Student: The target is a 4-vinyl reductase 4VR domain-containing protein from Marinomonas.

Target sequence: MKGTVFNHFQEMIEEQFGMECWETLLDKCDLPSGGIYTSAETYDDQEILSLVVALSEYSAVPVPDLVEAFGRYLYSGLAHSLPPSMMNFPDLWSLLEAVDSVIHVEVNKLYPDALTPKILVTEKRDNGVTLYYQSPRKMCLLAIGLVHQAADNFGTPVTIKHTCCMNEGADHCSMLIERG

Starting binder: NLLAKKIMKKIMKLAKNPGLERLVRKAFSSAVRYFERQAKKSSGKASRINRQLAIFFAKENRPYHRRVKARKAA

A model of the two together, with the target as the first chain:
């Protein structure tokens, strides 16, 4: 996980749970980084997982809800790190179709060693799409949060139904995304 | 770098006080953020130097953090 992701997570925690919360999480977690991240460096995925679990214990908010909330928060940070010409999509559906072919390519130009999930539109409907997600990280809830925030920014609120999930043993996630 | 030496000297002075662990972590974090901003504002050699200074302060926090953890566990 790139340090910029950890820095966005810290920003969300400080804004939404307070400065004391971040210090409490660092005291609870045994983080090899010491909880200070440079944006372009790569850190163990276990550090973000440990922080999310500790935040769940601190806040009494379930881990799935926190991961999705972070995905919503992270969308604007990731979108602003890309050239504006690369984020000029006419609608939500065209953005989702371009994730692997355009967005992840541009992310790898900024962060050459970034591991990006495979995200593909597998079916189109009049009112939505089916999204394929595959990653060794199995962080489909983060992707769901990103999709929700993107949808809201396009004025196209959606419902998302997880029809199969890697966290339940499947070899990928399948998500029905419908306008609504 | 004279500024980096001054900052590190101030941090180490704070680190002598066992009740200031949060302030010391904030000082390391602020130094990292400062030098990352300077790297973005500069180019070429200056940008590379500022990036290395950000990495330096992030790495120097790790031994301090481990000492604090060890002290609290005892």
């Amino acid at each position: 996980m790139k340090g910029t992701v950890f820095n966005h997570f810290q920003e969300m925690i400080e804004e939404q749970f307070g400065m004391e919360c971040w210090e409490t999480l660092l005291d609870k977690c045994d983080l090899p980084s010491g909880g200070i991240y440079t944006s372009a460096e790569t850190y163990d995925d276990q550090e973000i997982l440990s922080l999310v679990v500790a935040l769940s214990e601190y806040s009494a908010v379930p881990v799935p809800d926190l991961v999705e909330a972070f995905g919503r928060y992270l969308y604007s940070g990731l979108a602003h790190s890309l050239p504006p010409s690369m984020m000029n999509f006419p609608d939500l559906w065209s953005l989702l179709e371009a994730v692997d072919s355009v967005i992840h390519v541009e992310v790898n130009k900024l962060y050459p060693d970034a591991l990006t999930p495979k995200i593909l539109v597998t079916e189109k409907r009049d009112n939505g799409v089916t999204l394929y997600y595959q990653s060794p990280r199995k962080m489909c809830l983060l992707a769901i949060g990103l999709v929700h925030q993107a949808a809201d920014n396009f004025g196209t609120p959606v419902t998302i139904k997880h029809t199969c999930c890697m966290n339940e043993g499947a070899d990928h996630c399948s998500m029905l995304i419908e306008r609504g | 770098n004279l500024l980096a030496k001054k900052i590190m000297k101030k941090i180490m002075k704070l680190a002598k006080n066992p009740g200031l662990e949060r302030l010391v972590r904030k000082a390391f974090s602020s130094a990292v953020r400062y030098f990352e901003r300077q790297a973005k504002k500069s180019s070429g050699k200056a940008s590379r130097i500022n990036r290395q200074l950000a990495i330096f302060f992030a790495k120097e926090n790790r031994p301090y953090h481990r000492r604090v953890k060890a002290r609290k566990a005892a």

Tutor: Every structure and binding outcome here comes from computation rather than experiment.

Student: In the binder's helix 3, N61 hydrogen-bonds to the target's G34 backbone and rests against I36. What consequence does N61W have for binding?

Tutor: Predicted binding becomes stronger, so this variant becomes the reference, the design we build on and compare with. W61 keeps both contacts and also lies against G34. Its broad ring probably covers this target loop better, outweighing contacts lost at binder R25, V32 and R33.

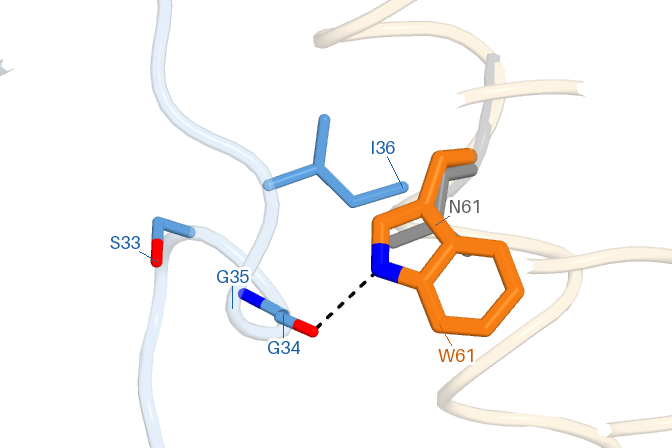
N61W beside target S33 to I36, with the old side chain gray, the new one orange and target residues blue. These views use one predicted model apiece and draw its polar contacts as dashes; a bond that most other predictions lack is treated as absent in the text.

Student: Suppose W61A removes that ring from target G34 and I36. What happens?

Tutor: Binding is expected to weaken, so W61 stays. Alanine only grazes I36 and loses the hydrogen bond, which supports the idea that the large side chain matters.

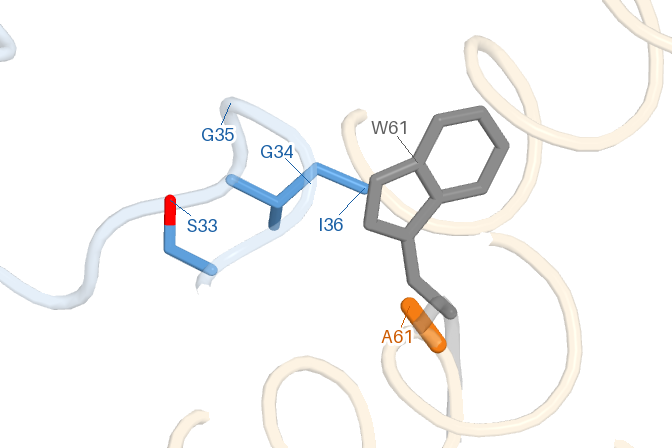
W61A beside target S33, G34, G35 and I36.

Student: In helix 2, binder E36 contacts target T38 and hydrogen-bonds to the S39 backbone. Does E36Q strengthen binding?

Tutor: No, predicted binding gets far weaker. Q36 keeps the backbone bond and reaches target N7, but leaves T38. The binder shifts, and its K69 loses backbone bonds to target L26 and D27. A negative carboxylate may suit this site better than a neutral amide.

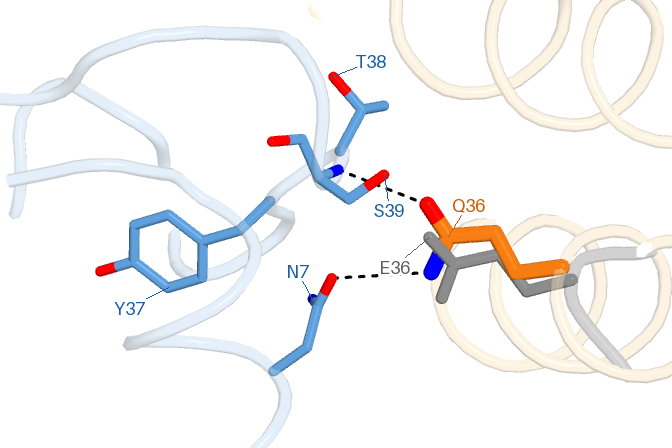
E36Q near target N7, T38 and S39, with the old binder laid onto the new pose.

Student: Binder R62 touches target S33, and K72, also in helix 3, forms a salt bridge with target D27. Would R62P/K72M bind better or worse than the reference?

Tutor: Worse, by prediction. P62 still touches S33, but M72 has no lasting contact, and binder H65 leaves target G34. Either the missing salt bridge or proline's strain on the helix could be responsible.

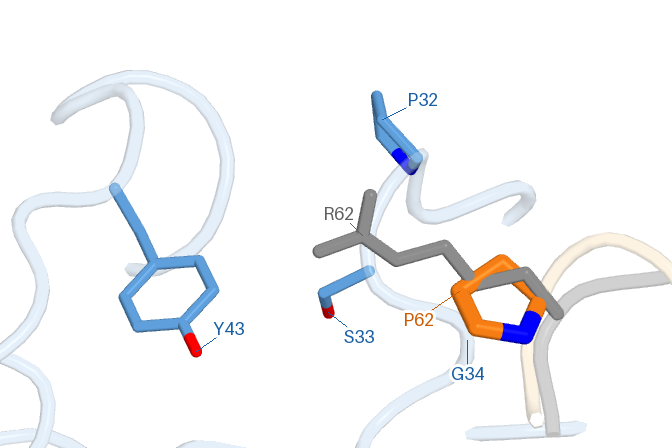
R62P near target P32, S33 and G34.

Student: In helix 3, A58 grazes target I36 and T38, while W61 covers target G34 and I36. What does A58H/W61I do to binding?

Tutor: Modelled binding becomes far weaker, with no reliable placement of the binder and so no contacts to interpret. Losing tryptophan plausibly hurts, and histidine may crowd the loop, but their effects can't be separated.

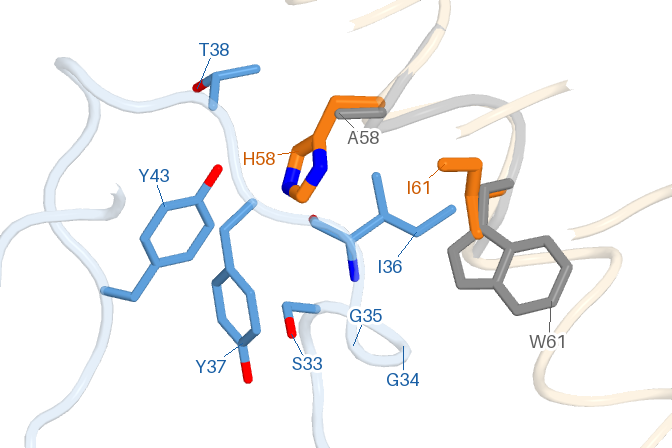
A58H/W61I laid onto the earlier design's pose, near target G34, I36 and T38.

Student: Binder S29 skims target I36, V32 meets target T38, and H65 meets target G34. Suppose S29L/V32N/H65T is introduced across these two helices. What happens?

Tutor: Binding is predicted to weaken greatly, and no convincing complex emerges. Making the hydrophobic position 32 polar is one possible cause, though any of the mutations could contribute.

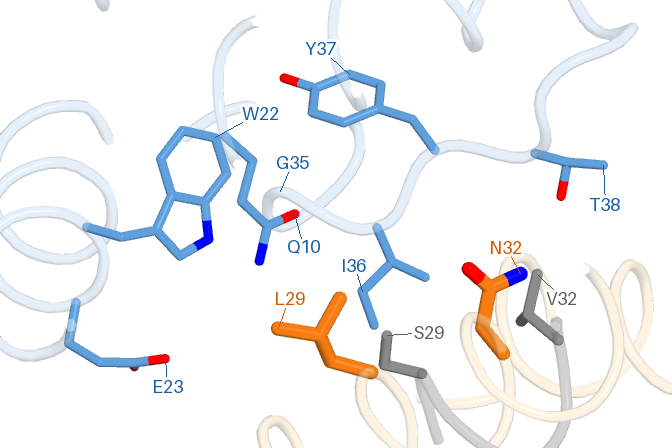
S29L and V32N with target Q10, I36 and T38.

Student: R33, in the binder's helix 2, only brushes target N7 and Q10. Does R33D strengthen binding?

Tutor: No, computed binding stays about the same, and R33 remains. D33 makes no stable contact. The arginine apparently contributes little here, so even reversing the charge is tolerated.

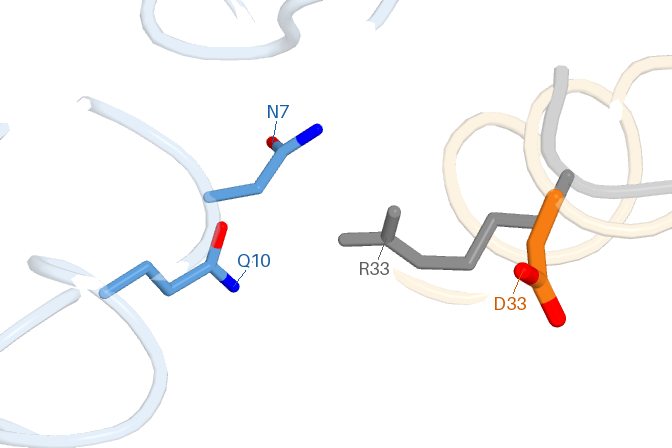
R33D near target N7 and Q10.

Student: Binder E36 engages target T38 and the S39 backbone, while K59 in helix 3 has no regular partner. Would E36D/K59Y bind better or worse?

Tutor: Better in the predictions, making it the new reference. D36 keeps the backbone bond and both nestles against and hydrogen-bonds to T38 and S39. Binder V32 regains target I36, and R33 pairs with target E11. Y59 finds no partner, so a closer fit by the shorter acid is the likelier explanation, though the pair doesn't isolate it.

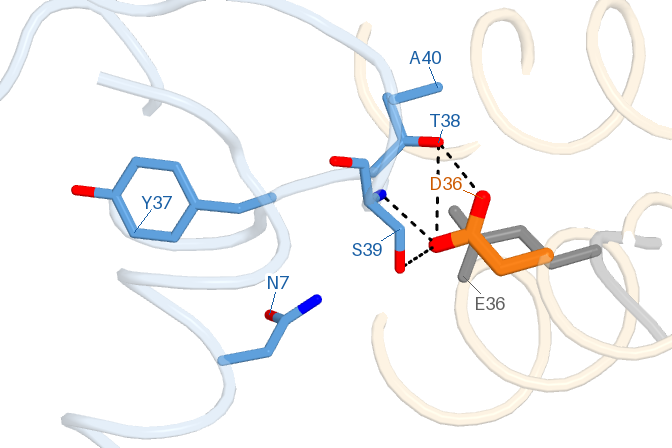
E36D beside target T38, S39 and A40.

Student: In helix 2, R25 forms a salt bridge with target E23 and touches L26, while binder R33 now reaches target N7, Q10 and E11. What consequence does R25S/R33T have?

Tutor: Predicted binding becomes weaker. S25 just skims target I36, T33 has no lasting contact, and binder R22 loses its bridge to target E20. Since R33 was replaceable earlier, losing R25 may matter more, although R33 had less to lose then.

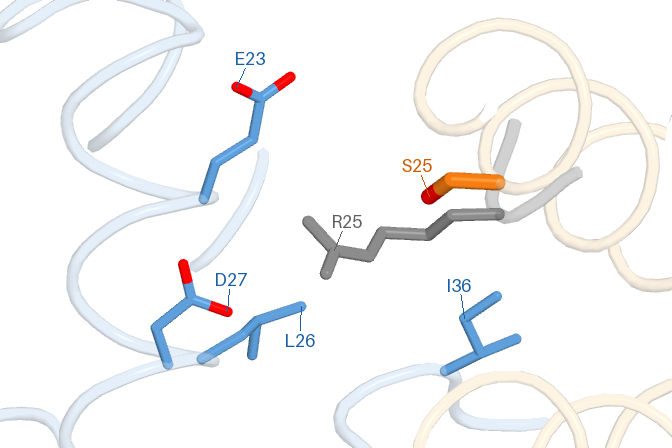
R25S near target E23, L26, D27 and I36.

Student: Binder R22 in helix 2 pairs with target E20 and E23, R33 has those same partners, and A54 in helix 3 grazes target T38. Suppose we introduce R22L/R33A/A54L?

Tutor: Binding is expected to weaken sharply, and the binder has no dependable placement. Removing positive charges facing an acidic surface could explain that, as could added bulk at position 54.

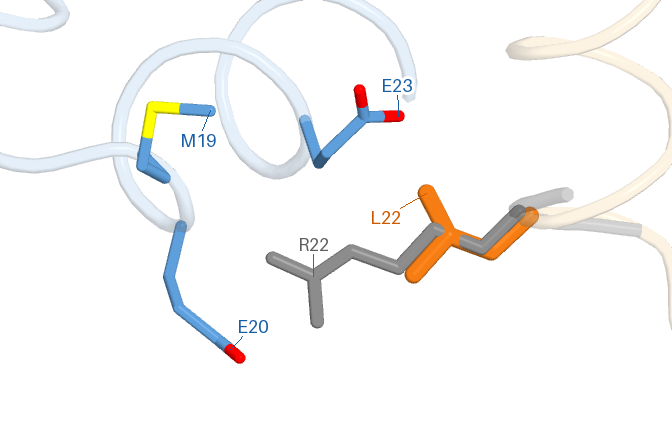
R22L with target M19, E20 and E23.

Student: Binder W61 hydrogen-bonds to target G34 and covers I36, and H65 also leans on G34. Does W61M/H65F strengthen binding?

Tutor: No, modelled binding gets far weaker. M61 touches G34 and I36 without the hydrogen bond, and F65 makes no stable contact. Binder K69 trades backbone bonds to target L26 and C29 for a bridge to D30, while binder K72 loses target D27. The original pair probably helps seat this end of helix 3.

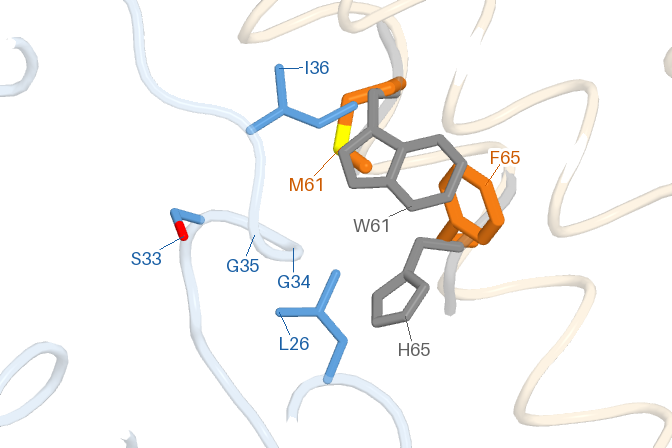
W61M/H65F beside target L26, G34 and I36.

Student: K26 in the binder's helix 2 hardly reaches target M19. Would K26I bind better or worse than the reference?

Tutor: Better, as computed, and it is carried forward. I26 still only brushes M19, so its own contacts don't explain the gain. Elsewhere, binder R51 and I55 meet target A40 and Y59 hydrogen-bonds to target E41, while binder R22, R25 and R33 lose contacts. A subtle resettling may be responsible.

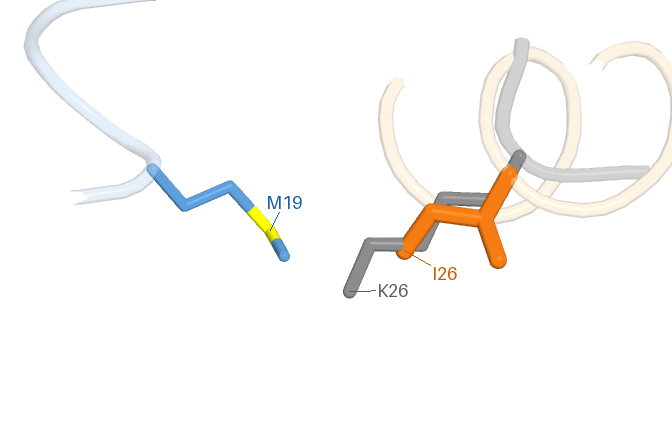
K26I beside target M19.

Student: Binder S29 still skims target I36. What does S29R do to binding?

Tutor: Predicted binding is essentially unchanged, so serine stays. R29 hydrogen-bonds to target Q10, but binder R33 gives up Q10 and pairs with target E11. Exchanging partners seems to bring no net benefit.

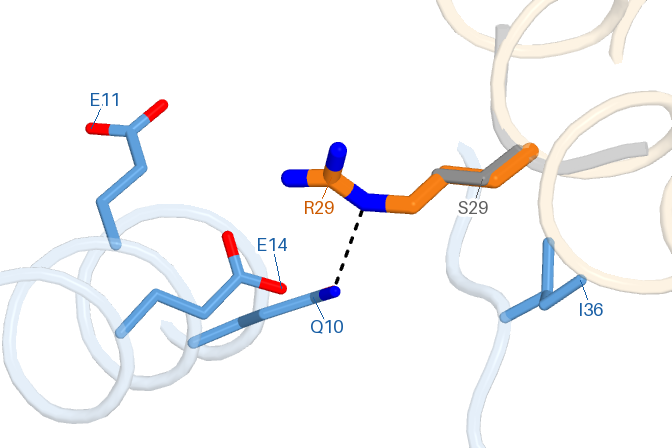
S29R near target Q10, E11, E14 and I36.

Student: Suppose S29Q/K40F/I55R is introduced. In helix 2, S29 and K40 graze target I36 and S39 respectively, and in helix 3, I55 rests on target A40 and E41. What happens?

Tutor: Binding is predicted to improve, and this becomes the reference. Q29 hydrogen-bonds to target Q10 and lies against I36, F40 lightly touches target S81 and L110, and R55 forms a salt bridge with E41. The new polar contacts plausibly help, but no single mutation can take the credit.

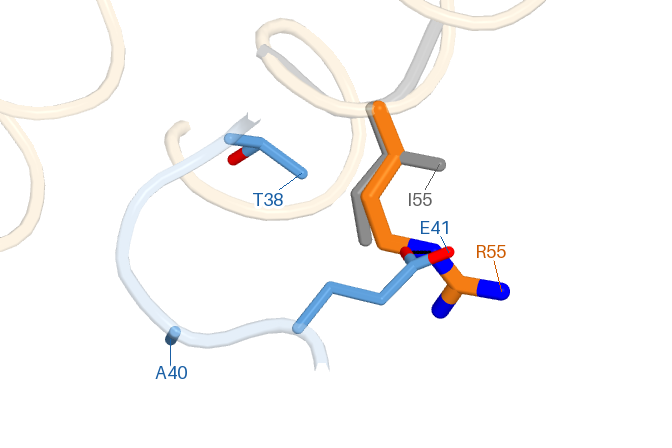
I55R beside target T38, A40 and E41.

Student: Binder R33 hydrogen-bonds to target Q10 in this reference. Does R33H strengthen binding?

Tutor: No, it stays about the same in the predictions, and arginine is retained. H33 merely brushes target N7 and Y37. The lost bond appears dispensable, consistent with the tolerance of R33D.

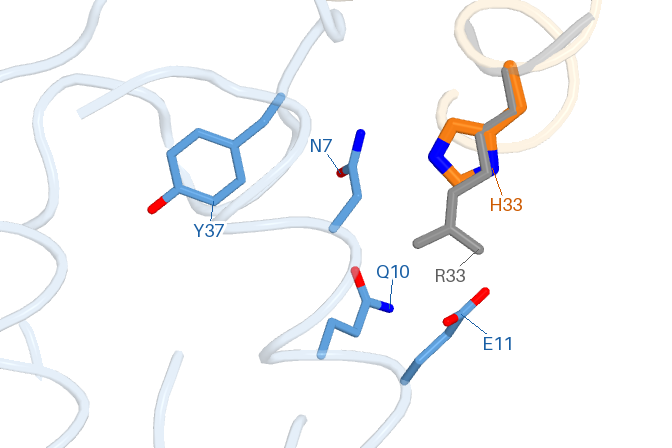
R33H near target N7, Q10, E11 and Y37.

Student: Binder R55 pairs with target E41. Would R55K bind better or worse?

Tutor: Neither; computed binding is about the same, and R55 stays. Lysine preserves the salt bridge and lies against E41, although binder Y59 loses its hold there. Either positive side chain seems adequate.

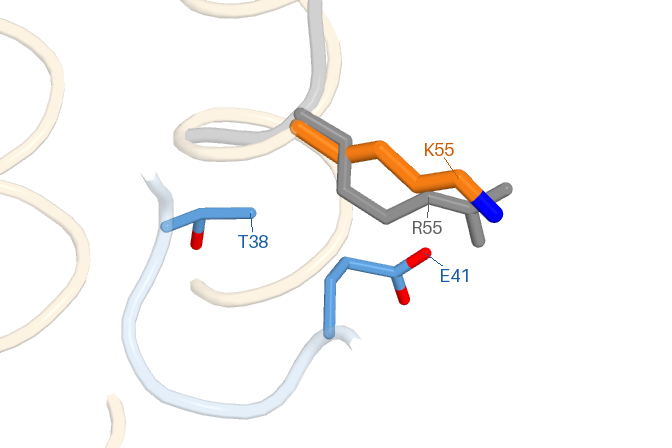
R55K beside target T38 and E41.

Student: Binder V32 sits against target I36 and T38. What consequence does V32L have?

Tutor: Predicted binding becomes weaker. L32 contacts target Y37 and T38 instead. Binder D36 loses its hydrogen bond to T38, Q29 leaves I36, and R51 leaves target A40. The larger side chain probably disturbs a close fit.

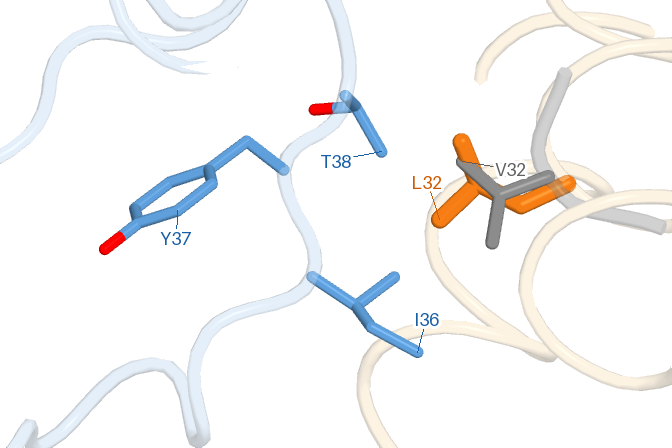
V32L beside target I36, Y37 and T38.

Student: Binder D36 fits against target T38 and S39, hydrogen-bonding to both and to the S39 backbone. Suppose D36N is introduced. What happens?

Tutor: Binding is expected to weaken. N36 still hydrogen-bonds to both residues but loses the close packing and the backbone bond, and binder R33 lets go of target Q10. As with E36Q, an amide fares worse than its acid, suggesting that the carboxylate itself matters.

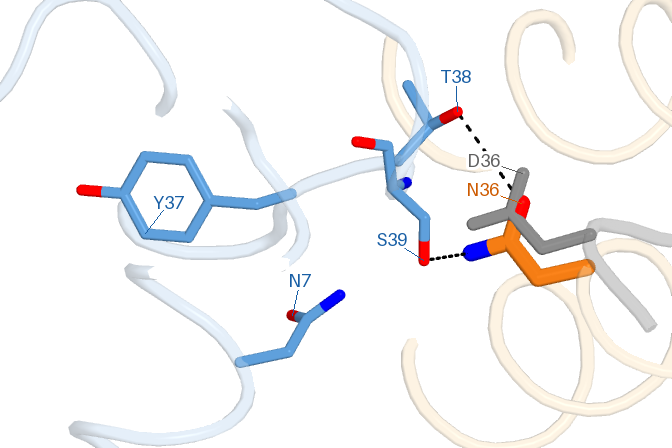
D36N near target N7, Y37, T38 and S39.

Student: Which design is best overall?

Tutor: The one carrying K26I/S29Q/E36D/K40F/I55R/K59Y/N61W. It has a confidently modelled interface and is predicted to bind far better than the start.

Final binder: NLLAKKIMKKIMKLAKNPGLERLVRIAFQSAVRYFDRQAFKSSGKASRINRQLARFFAYEWRPYHRRVKARKAA

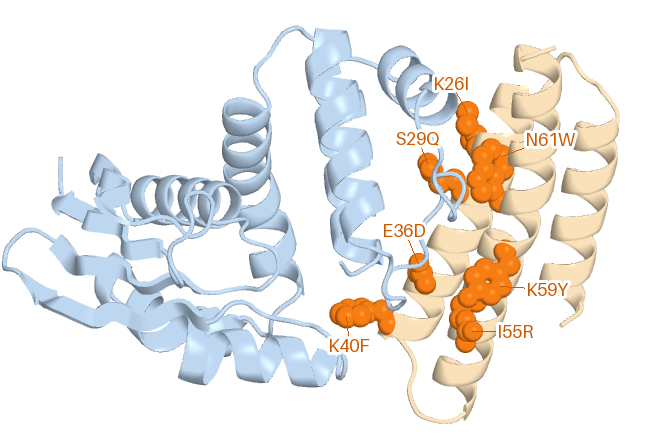
The final complex, with the target pale blue, the binder pale orange and side chains that differ from the start as orange spheres.

Student: What does this target want from a binder?

Tutor: The predictions favor a close fit along the target loop from S33 to E41. On the binder, that means tryptophan at 61 to cover target G34 and I36 and bond to the backbone, compact valine at 32, and an acid at 36, aspartate in the best design, for target T38 and S39.

They also favor positive side chains facing the target's acids: binder R22 and R25 at E23, K72 at D27, and arginine or lysine at 55 for E41, though this evidence comes mostly from combined mutations. Isoleucine is favored over lysine at 26, and ends up against target M19. In the final model, binder Q29 and Y59 add hydrogen bonds, while H65 and K69 hold the region around target L26. Binder position 33 tolerates the single changes tried.

The predictions argue against shrinking W61, turning the acid at 36 into an amide, enlarging V32 to leucine, or stripping away the positive charges that face target E23 and D27.